# Mutating a minibinder against a GID4 homolog

The target is the glucose-induced degradation protein 4 (GID4) homolog of Macrostomum lignano, or possibly one domain of it. Its binding site is made of strands and adjoining loops, with both hydrophobic and polar side chains.

The target's sequence is: MYGFGCLYNCSLPLPMPVKAAHSSSITLLYNGSKFKGTQKSKGSSYDVEVTILNANLESHRLCGQLSLQGPSMDLAMTTYFEGELVGQRHSFLTRKWDVDDEVDRRHWSKFPAFAEHLQSAFEADTLDYAALEDSDFVFMRWKERFSISNCSASNVSFAGFYYICFQKSTGHIDGYYYHRGSEMFQTLSLNHVSLRSSGIYEPM

The starting binder, 72 residues in three helices, is: MTKEEKKEAQKIANEAIKKLRELYKKNGKLTQKQFDKVTDEAIEKVKKSGTDEQLEFVLDQFHQFFREGMYQ

Structure prediction before any mutation:
């Protein structure tokens, strides 16, 4: 008799939680994780520090702080951002924040890792989300919400956001800042700050 | 935001940005104290007579100036 007495098979496949597999693949996006590097705008460079405040990978969302420090001066600006991971909940087509599909194409295409998704992201209705989840690269949008540096303006939302490509295996982040009113491309490059350099506990 | 409100907010932002550019040109740098003083003065003008939408617009202008305008 088929299926009778086979406890291992029981004619039922074991459930495979896709969210758990996805979560285990993005371990460097955890609460308190820090990234440092630079943001460049036409020959100028800003020192950048990003701190992930909360990562809810089951909902494909995160939030954090992004701090820009101007070159040669003590001027800095820190903003709160909300991020969304590209996948089943958030496609490569932004369709919000006054962004059209051509802006999306122009920015996503700048990432070498995006080349394999180009046809399915914009020209076909079906993006292969399994291939995206298995990729070493996670794509995100980081929307700046308000300045933390200026308390009198804490309820004001900014218009710009970042296109983000995060590499899981290295903890490297590449990004491009977009703002409707700007003709300049601003690039972001960050590396994960390893806790091993600070020991087991938090102090650096 | 009405056309008149935007024009008013843009004028306030432009005056502040002009002051920031003059400070940068004169000193070769722009300190946090200088930036905050100029932008806080502009913010107070908007708070006295403007709307929350005008305040949002002015603050976004200063944010973009910081990201783009530090080197003009």
């Amino acid at each position: 008799m088929y299926g009778f007495g086979c406890l291992y098979n029981c004619s039922l496949p074991l459930p495979m939680p896709v969210k758990a597999a996805h979560s285990s693949s993005i371990t460097l996006l955890y609460n308190g994780s820090k990234f440092k590097g630079t943001q460049k705008s036409k020959g100028s460079s800003y020192d950048v520090e990003v701190t992930i405040l909360n990562a809810n990978l089951e909902s494909h969302r995160l939030c954090g702080q992004l701090s820009l420090q101007g070159p040669s001066m003590d001027l800095a600006m820190t903003t709160y951002f909300e991020g969304e991971l590209v996948g089943q909940r958030h496609s490569f087509l932004t369709r919000k924040w006054d962004v059209d599909d051509e802006v999306d194409r122009r920015h996503w295409s700048k990432f070498p890792a995006f080349a394999e998704h180009l046809q399915s992201a914009f020209e076909a209705d079906t993006l292969d989300y399994a291939a995206l989840e298995d990729s070493d690269f996670v794509f995100m949008r980081w929307k700046e919400r308000f300045s933390i540096s200026n308390c009198s303006a804490s309820n004001v939302s900014f218009a710009g956001f970042y296109y983000i490509c995060f590499q899981k295996s290295t903890g490297h982040i590449d990004g491009y800042y977009y703002h409707r009113g700007s003709e300049m491309f601003q690039t972001l490059s960050l590396n994960h700050v390893s806790l091993r350099s600070s020991g087991i506990y938090e102090p650096m | 935001m009405t056309k008149e409100e935007k024009k008013e907010a843009q004028k306030i932002a432009n005056e502040a940005i002009k002051k920031l550019r003059e400070l940068y040109k004169k000193n070769g740098k722009l300190t946090q104290k200088q930036f905050d003083k100029v932008t806080d003065e502009a913010i107070e003008k908007v708070k006295k007579s403007g709307t929350d939408e005008q305040l949002e617009f002015v603050l976004d202008q200063f944010h973009q100036f910081f990201r783009e305008g530090m080197y003009q």

Every structure and binding effect described here is predicted by computer, not measured. Each round mutates the best design so far, called the reference, and is judged against it. Mutated positions always belong to the binder.

## Tyrosine at 67 and 68

What happens with tyrosine in place of both Arg67 and Glu68? Predicted binding is weaker, and the pose is uncertain. In the reference, these third-helix residues make polar contacts: Arg67 forms a salt bridge with target Glu144 and hydrogen bonds to target Gln39 and Tyr162, while Glu68 bonds to target Ser182. Bulky rings may fit poorly here, though either could be responsible.

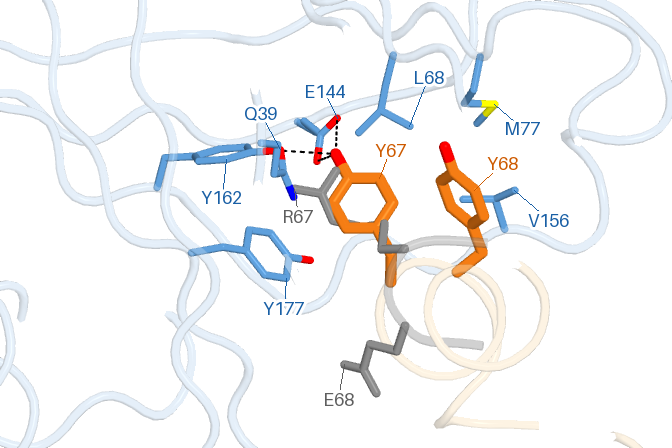
Tyrosines at 67 and 68 with target Gln39, Glu144 and Tyr162, showing old side chains in gray, new in orange and target residues in blue. Here and below, any dashes link polar atoms that lie close in one sampled model; only those that persist from model to model count as bonds in the text.

## Gln30, Leu43, Asn67 and Leu68

What about glutamine in place of Leu30, leucine in place of Ile43 and Glu68, and asparagine in place of Arg67? Computed binding goes down sharply. Leu30, in a loop, rests on target Leu75, whereas Ile43 only grazes the target. Hydrophobic packing and the polar contacts of 67 and 68 are disturbed together, and no reliable complex emerges to separate them.

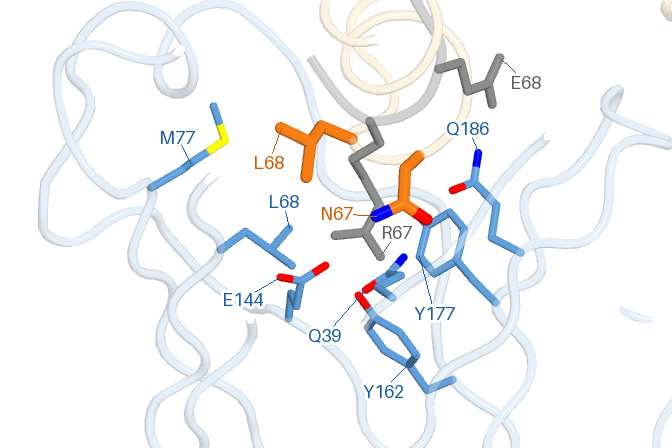
Asn67 and Leu68 with target Gln39, Glu144 and Tyr177.

## Ala59 and Ser68

How does the binder fare with alanine in place of Leu59 and serine in place of Glu68? It is predicted to bind better and becomes the reference. Ala59 keeps leucine's contact with target Val156 but not Ala153, and Ser68 gives up the bond to target Ser182. Elsewhere, binder Leu55 gains packing on target Val156, binder Gln64 packs on target Tyr177, and binder Asp40 bonds to target Ser152, although binder Leu30 loses its packing. Smaller side chains may let the helix settle differently.

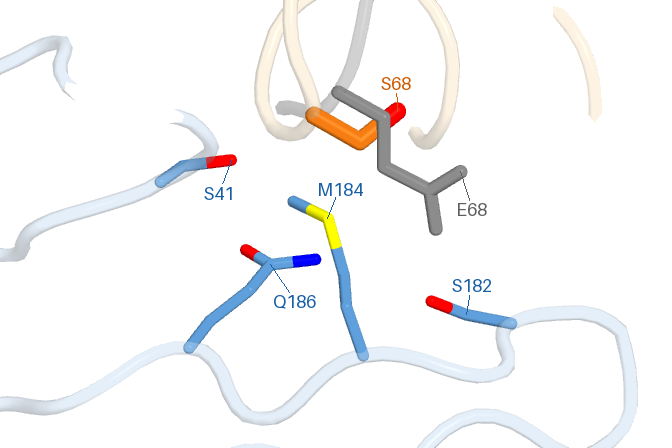
Serine replacing Glu68, with target Ser41, Ser182 and Gln186.

## Asp55 and Ile64

What follows from aspartate in place of Leu55 and isoleucine in place of Gln64? The pair is predicted to be strongly deleterious, with no dependable pose. Aspartate puts charge where leucine meets target Val156, and isoleucine cannot make glutamine's hydrogen bond to target Tyr177. Either mismatch could explain the loss.

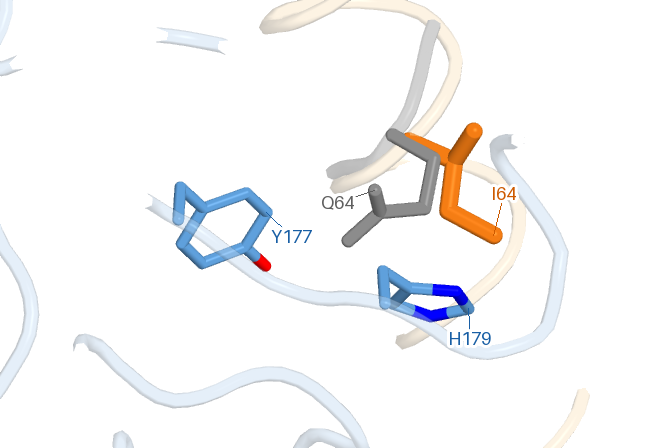
Isoleucine replacing Gln64, with target Tyr177 and His179.

## Val32 and Val60

Does valine in place of both Gln32 and Asp60 change much? Predicted binding is far weaker. Gln32, in the second helix, bonds to the backbone of target Ala76, and Asp60, in the third, bonds to target His179 and the backbone of Ala159. The variant's placement is unresolved, but valine's side chain can make none of these bonds.

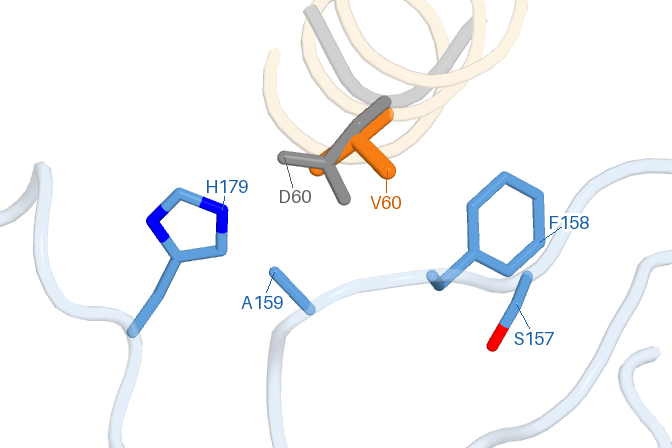
Val60 laid onto the earlier pose, with target Ala159 and His179.

## Gly59, Leu66, Thr67 and Lys71

What do we get with glycine in place of Ala59, leucine in place of Phe66, threonine in place of Arg67 and lysine in place of Tyr71? Computed binding falls steeply, and the docking is doubtful. Phe66 normally nestles among target Tyr46, Leu68, Met73, Leu75 and Met77, which leucine may cover less well. Glycine can also loosen the helix, and the polar contacts of Arg67 and Tyr71 are at risk.

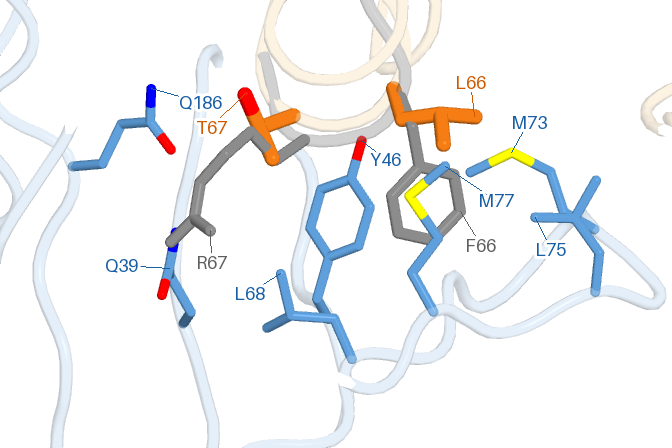
Leu66 and Thr67 laid onto the earlier pose, with target Tyr46, Leu68 and Met77.

## Glu64

How much does glutamate in place of Gln64 matter? This single mutation is predicted to be highly deleterious, leaving no trustworthy pose. Glutamine bonds to target Tyr177 and lies against target His179. Glutamate has nearly the same shape but is charged and lacks a hydrogen-bond donor, which suggests that this spot favors a neutral amide.

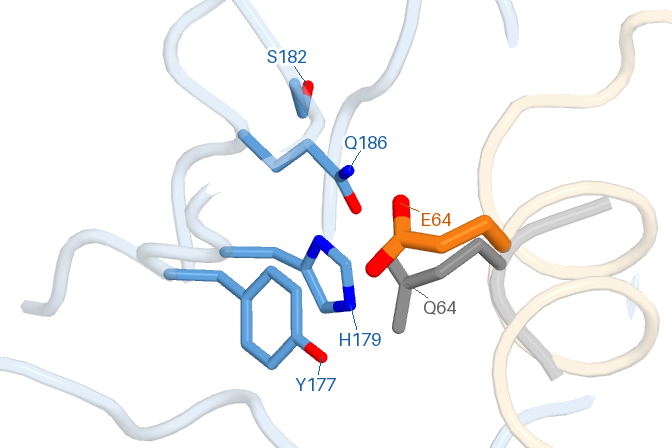
Glu64 laid onto the earlier pose, with target Tyr177 and His179.

## Ile30

And isoleucine in place of Leu30? The swap is predicted to be neutral, so the reference stands. Leucine's backbone bond to target Asp74 gives way to a light touch on that loop, while binder Leu55 gains target Ala153 and binder Gln72 bonds to target Ser44. These small changes may cancel.

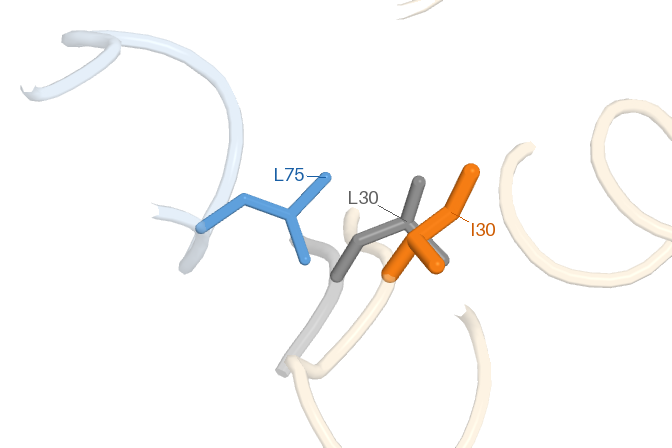
Isoleucine replacing Leu30, with target Leu75.

## Pro56 and Glu70

What comes of proline in place of Glu56 and glutamate in place of Met70? The design is predicted to bind worse. Position 56 still meets target Val156, and 70 has no steady contact before or after, but binder Gln64 stops packing on target Tyr177. Proline may distort the third helix, although the contacts do not settle the cause.

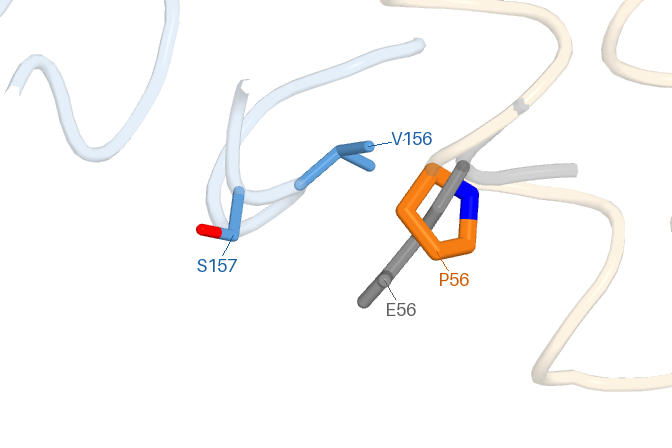
Proline replacing Glu56, with target Val156 and Ser157.

## Tyr29, Ile59, Glu64 and Tyr67

Where do we land with tyrosine in place of Lys29 and Arg67, isoleucine in place of Ala59 and glutamate in place of Gln64? Predicted binding is much weaker, without a credible pose. Lys29 is peripheral, Ala59 adjoins target Val156, and Arg67 pairs with target Glu144. Glu64 alone already costs heavily, so we learn little about the others.

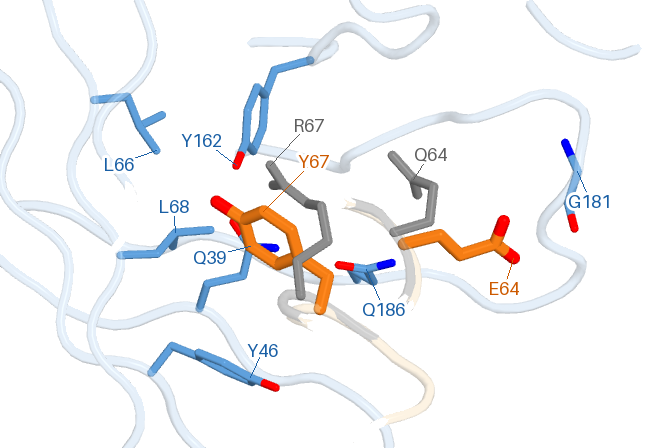
Glu64 and Tyr67 laid onto the earlier pose, with target Gln39, Tyr162 and Gln186.

## Phe24, Pro35, Leu63 and Met64

What about phenylalanine in place of Tyr24, proline in place of Phe35, leucine in place of His63 and methionine in place of Gln64? Computed binding drops a long way, and the complex is ill defined. Tyr24 hardly reaches the target, but Phe35 covers target Leu75 and Met77, and proline could kink its helix. Leucine and methionine would also forfeit the bonds from His63 to target Glu144 and from Gln64 to target Tyr177.

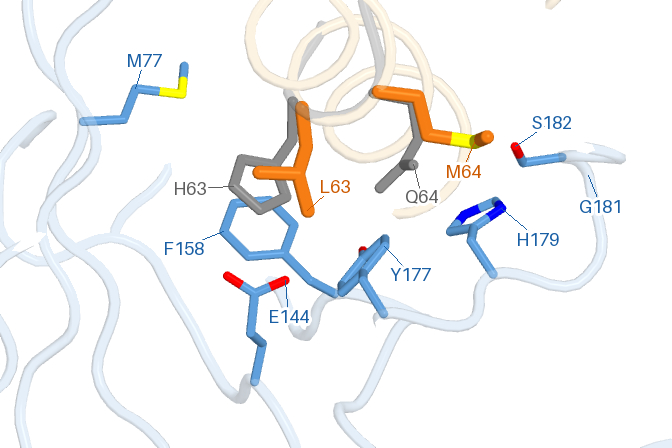
Leu63 and Met64 laid onto the earlier pose, with target Glu144, Phe158 and Tyr177.

## Pro28, Leu29, Thr60 and Trp64

What is the effect of proline in place of Gly28, leucine in place of Lys29, threonine in place of Asp60 and tryptophan in place of Gln64? The variant is predicted to bind far worse and cannot be placed reliably. The loop residues 28 and 29 only brush the target, though proline could strain their turn. Asp60 and Gln64 both meet target His179, where short threonine and bulky tryptophan are plausibly poor substitutes.

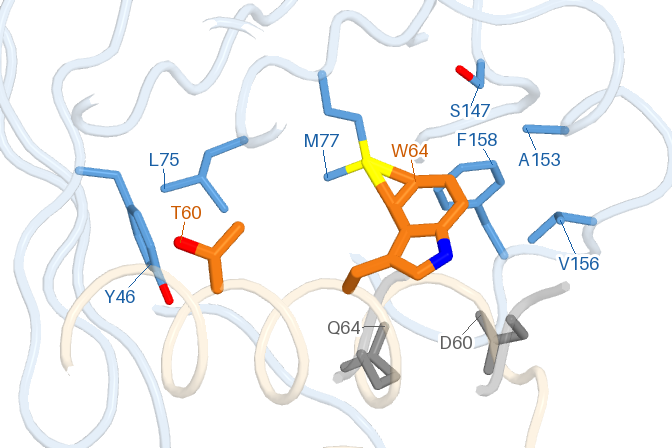
Thr60 and Trp64 with target Met77, Val156 and Phe158.

## Leu66 and Tyr67

How about leucine in place of Phe66 with tyrosine in place of Arg67? Predicted binding is again far weaker, with the pose in doubt. The ring against target Tyr46 and Leu68 goes, as does the charge facing target Glu144. Both mutations appear in earlier losses, but never alone.

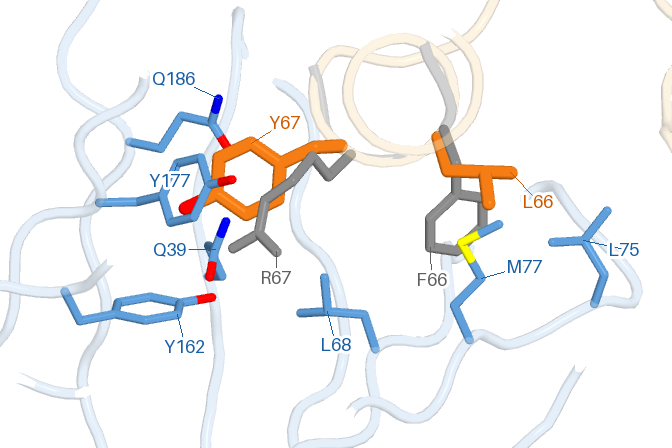
Leu66 and Tyr67 laid onto the earlier pose, with target Leu68, Met77 and Tyr177.

## Asn31, His32, Thr69 and Leu71

What results from asparagine in place of Thr31, histidine in place of Gln32, threonine in place of Gly69 and leucine in place of Tyr71? Computed binding goes down, and the binder shifts. Positions 31 and 69 lose their faint contacts, and His32 keeps target Leu75 but not the bond to Ala76. Leu71 trades a bond to target Ser44 for packing on target Tyr46 and Leu68. It may compete with binder Phe66, which stops packing on that tyrosine; binder His63 and Gln64 lose packing too.

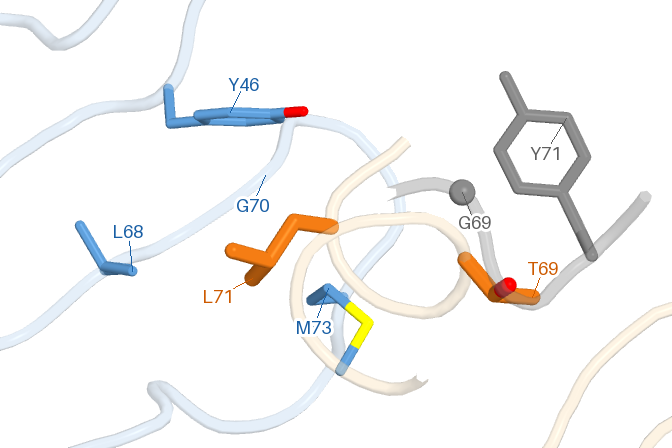
Thr69 and Leu71 with target Tyr46, Leu68 and Met73, the old binder laid onto the new pose.

## Ile66

What does isoleucine in place of Phe66 do by itself? It is predicted to be severely deleterious, and no convincing pose remains. Hydrophobicity is evidently not enough. Like leucine, isoleucine probably cannot match the flat ring's coverage of target Tyr46, Leu68, Leu75 and Met77.

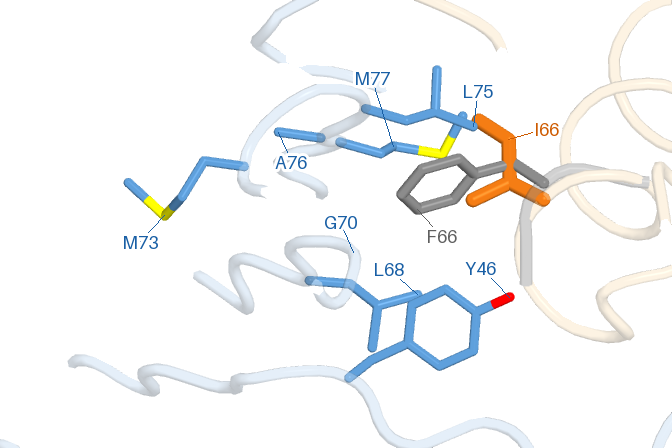
Isoleucine replacing Phe66, with target Tyr46, Leu68, Leu75 and Met77.

## Trp35

What does tryptophan in place of Phe35 do by itself? Predicted binding is stronger, making this the reference. Both rings lie on target Leu75 and Met77, and the larger indole may cover them more fully. Binder Tyr71 gains a bond to target Tyr46, while binder Gln32 loses its bond to target Ala76.

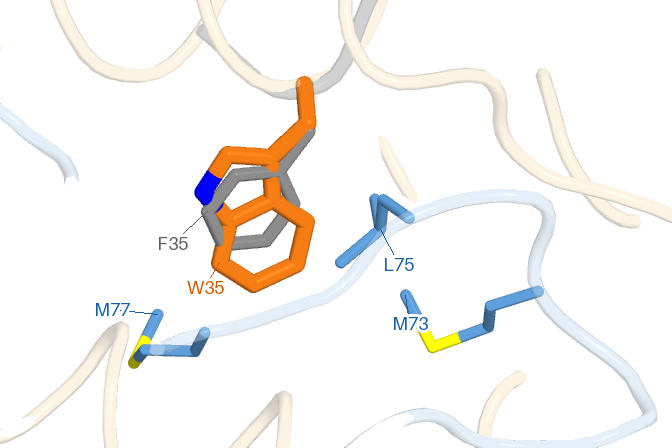
Tryptophan replacing Phe35, with target Met73, Leu75 and Met77.

## Glu10, Gln17, Leu67 and Gln71

What happens with glutamate in place of Gln10, glutamine in place of Ile17 and Tyr71, and leucine in place of Arg67? The set is predicted to be beneficial and is carried forward. Positions 10 and 17, in the first helix, make no steady target contact, and Gln71 gives up tyrosine's contacts with target Tyr46 and Met73. Leu67 loses the salt bridge and side-chain hydrogen bonds, yet still packs on target Tyr177 and bonds through its backbone to target Ser41 and Tyr46. Binder Gln32 regains target Ala76, and binder Glu56 packs on target Ser157.

So the salt bridge is dispensable here. Leucine may fit where tyrosine, asparagine and threonine do not, and it avoids the cost of burying a charge, but no mutation in this set is tested alone.

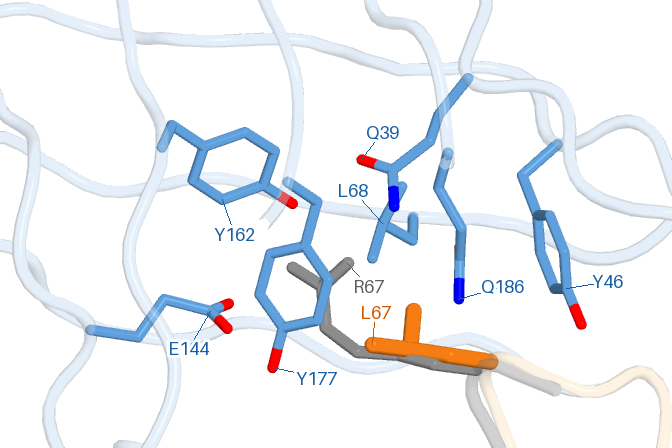
Leucine replacing Arg67, with target Tyr46, Glu144 and Tyr177.

## Asn40 and Leu43

What about asparagine in place of Asp40 and leucine in place of Ile43? Computed binding is essentially unchanged, and the reference stays. From the second helix, Asn40 now bonds to target Asn150 and Ser152, Leu43 packs on that serine, and binder Leu30 regains target Leu75. Why these extra contacts bring no gain is unclear.

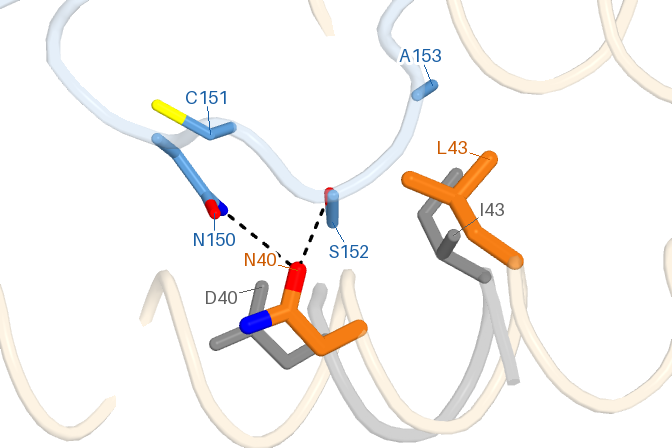
Asn40 and Leu43 with target Asn150 and Ser152.

## The best design and what this target wants

The best design combines Glu10, Gln17, Trp35, Ala59, Leu67, Ser68 and Gln71. It has a confidently modelled interface and is predicted to bind far better than the start.

Its sequence is: MTKEEKKEAEKIANEAQKKLRELYKKNGKLTQKQWDKVTDEAIEKVKKSGTDEQLEFVADQFHQFFLSGMQQ

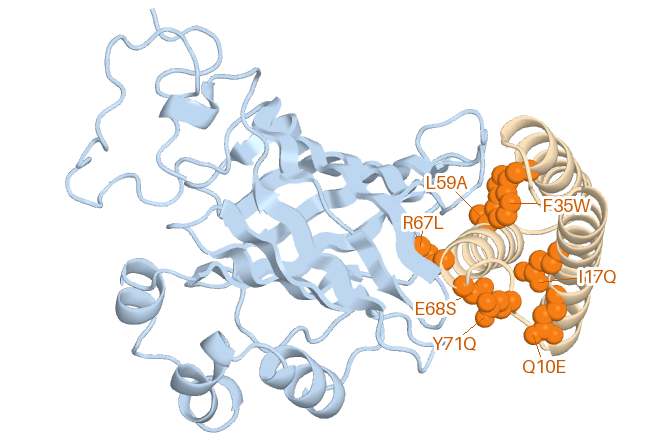
The final complex, with the target in pale blue, the binder in pale orange and side chains differing from the start as orange spheres.

The predictions favor aromatic rings on the hydrophobic patch around target Leu75 and Met77: phenylalanine at binder position 66 and tryptophan at 35. They also favor a neutral glutamine at 64, facing target Tyr177. These preferences rest on single mutations.

Evidence from combined mutations supports keeping binder Asp60 against target Ala159 and His179, binder His63 against target Glu144, binder Gln32 against target Ala76, and binder Leu55 against target Val156. Small residues at 59 and 68 and leucine at 67 accompany predicted gains, while the tested changes at 30, 40 and 43 matter little.

The predictions argue against an aliphatic side chain at 66 or a negative charge at 64 and, less directly, against tyrosine at 67, proline in the contacting helices, and hydrophobic replacements for the hydrogen-bonding residues at 60, 63 and 64.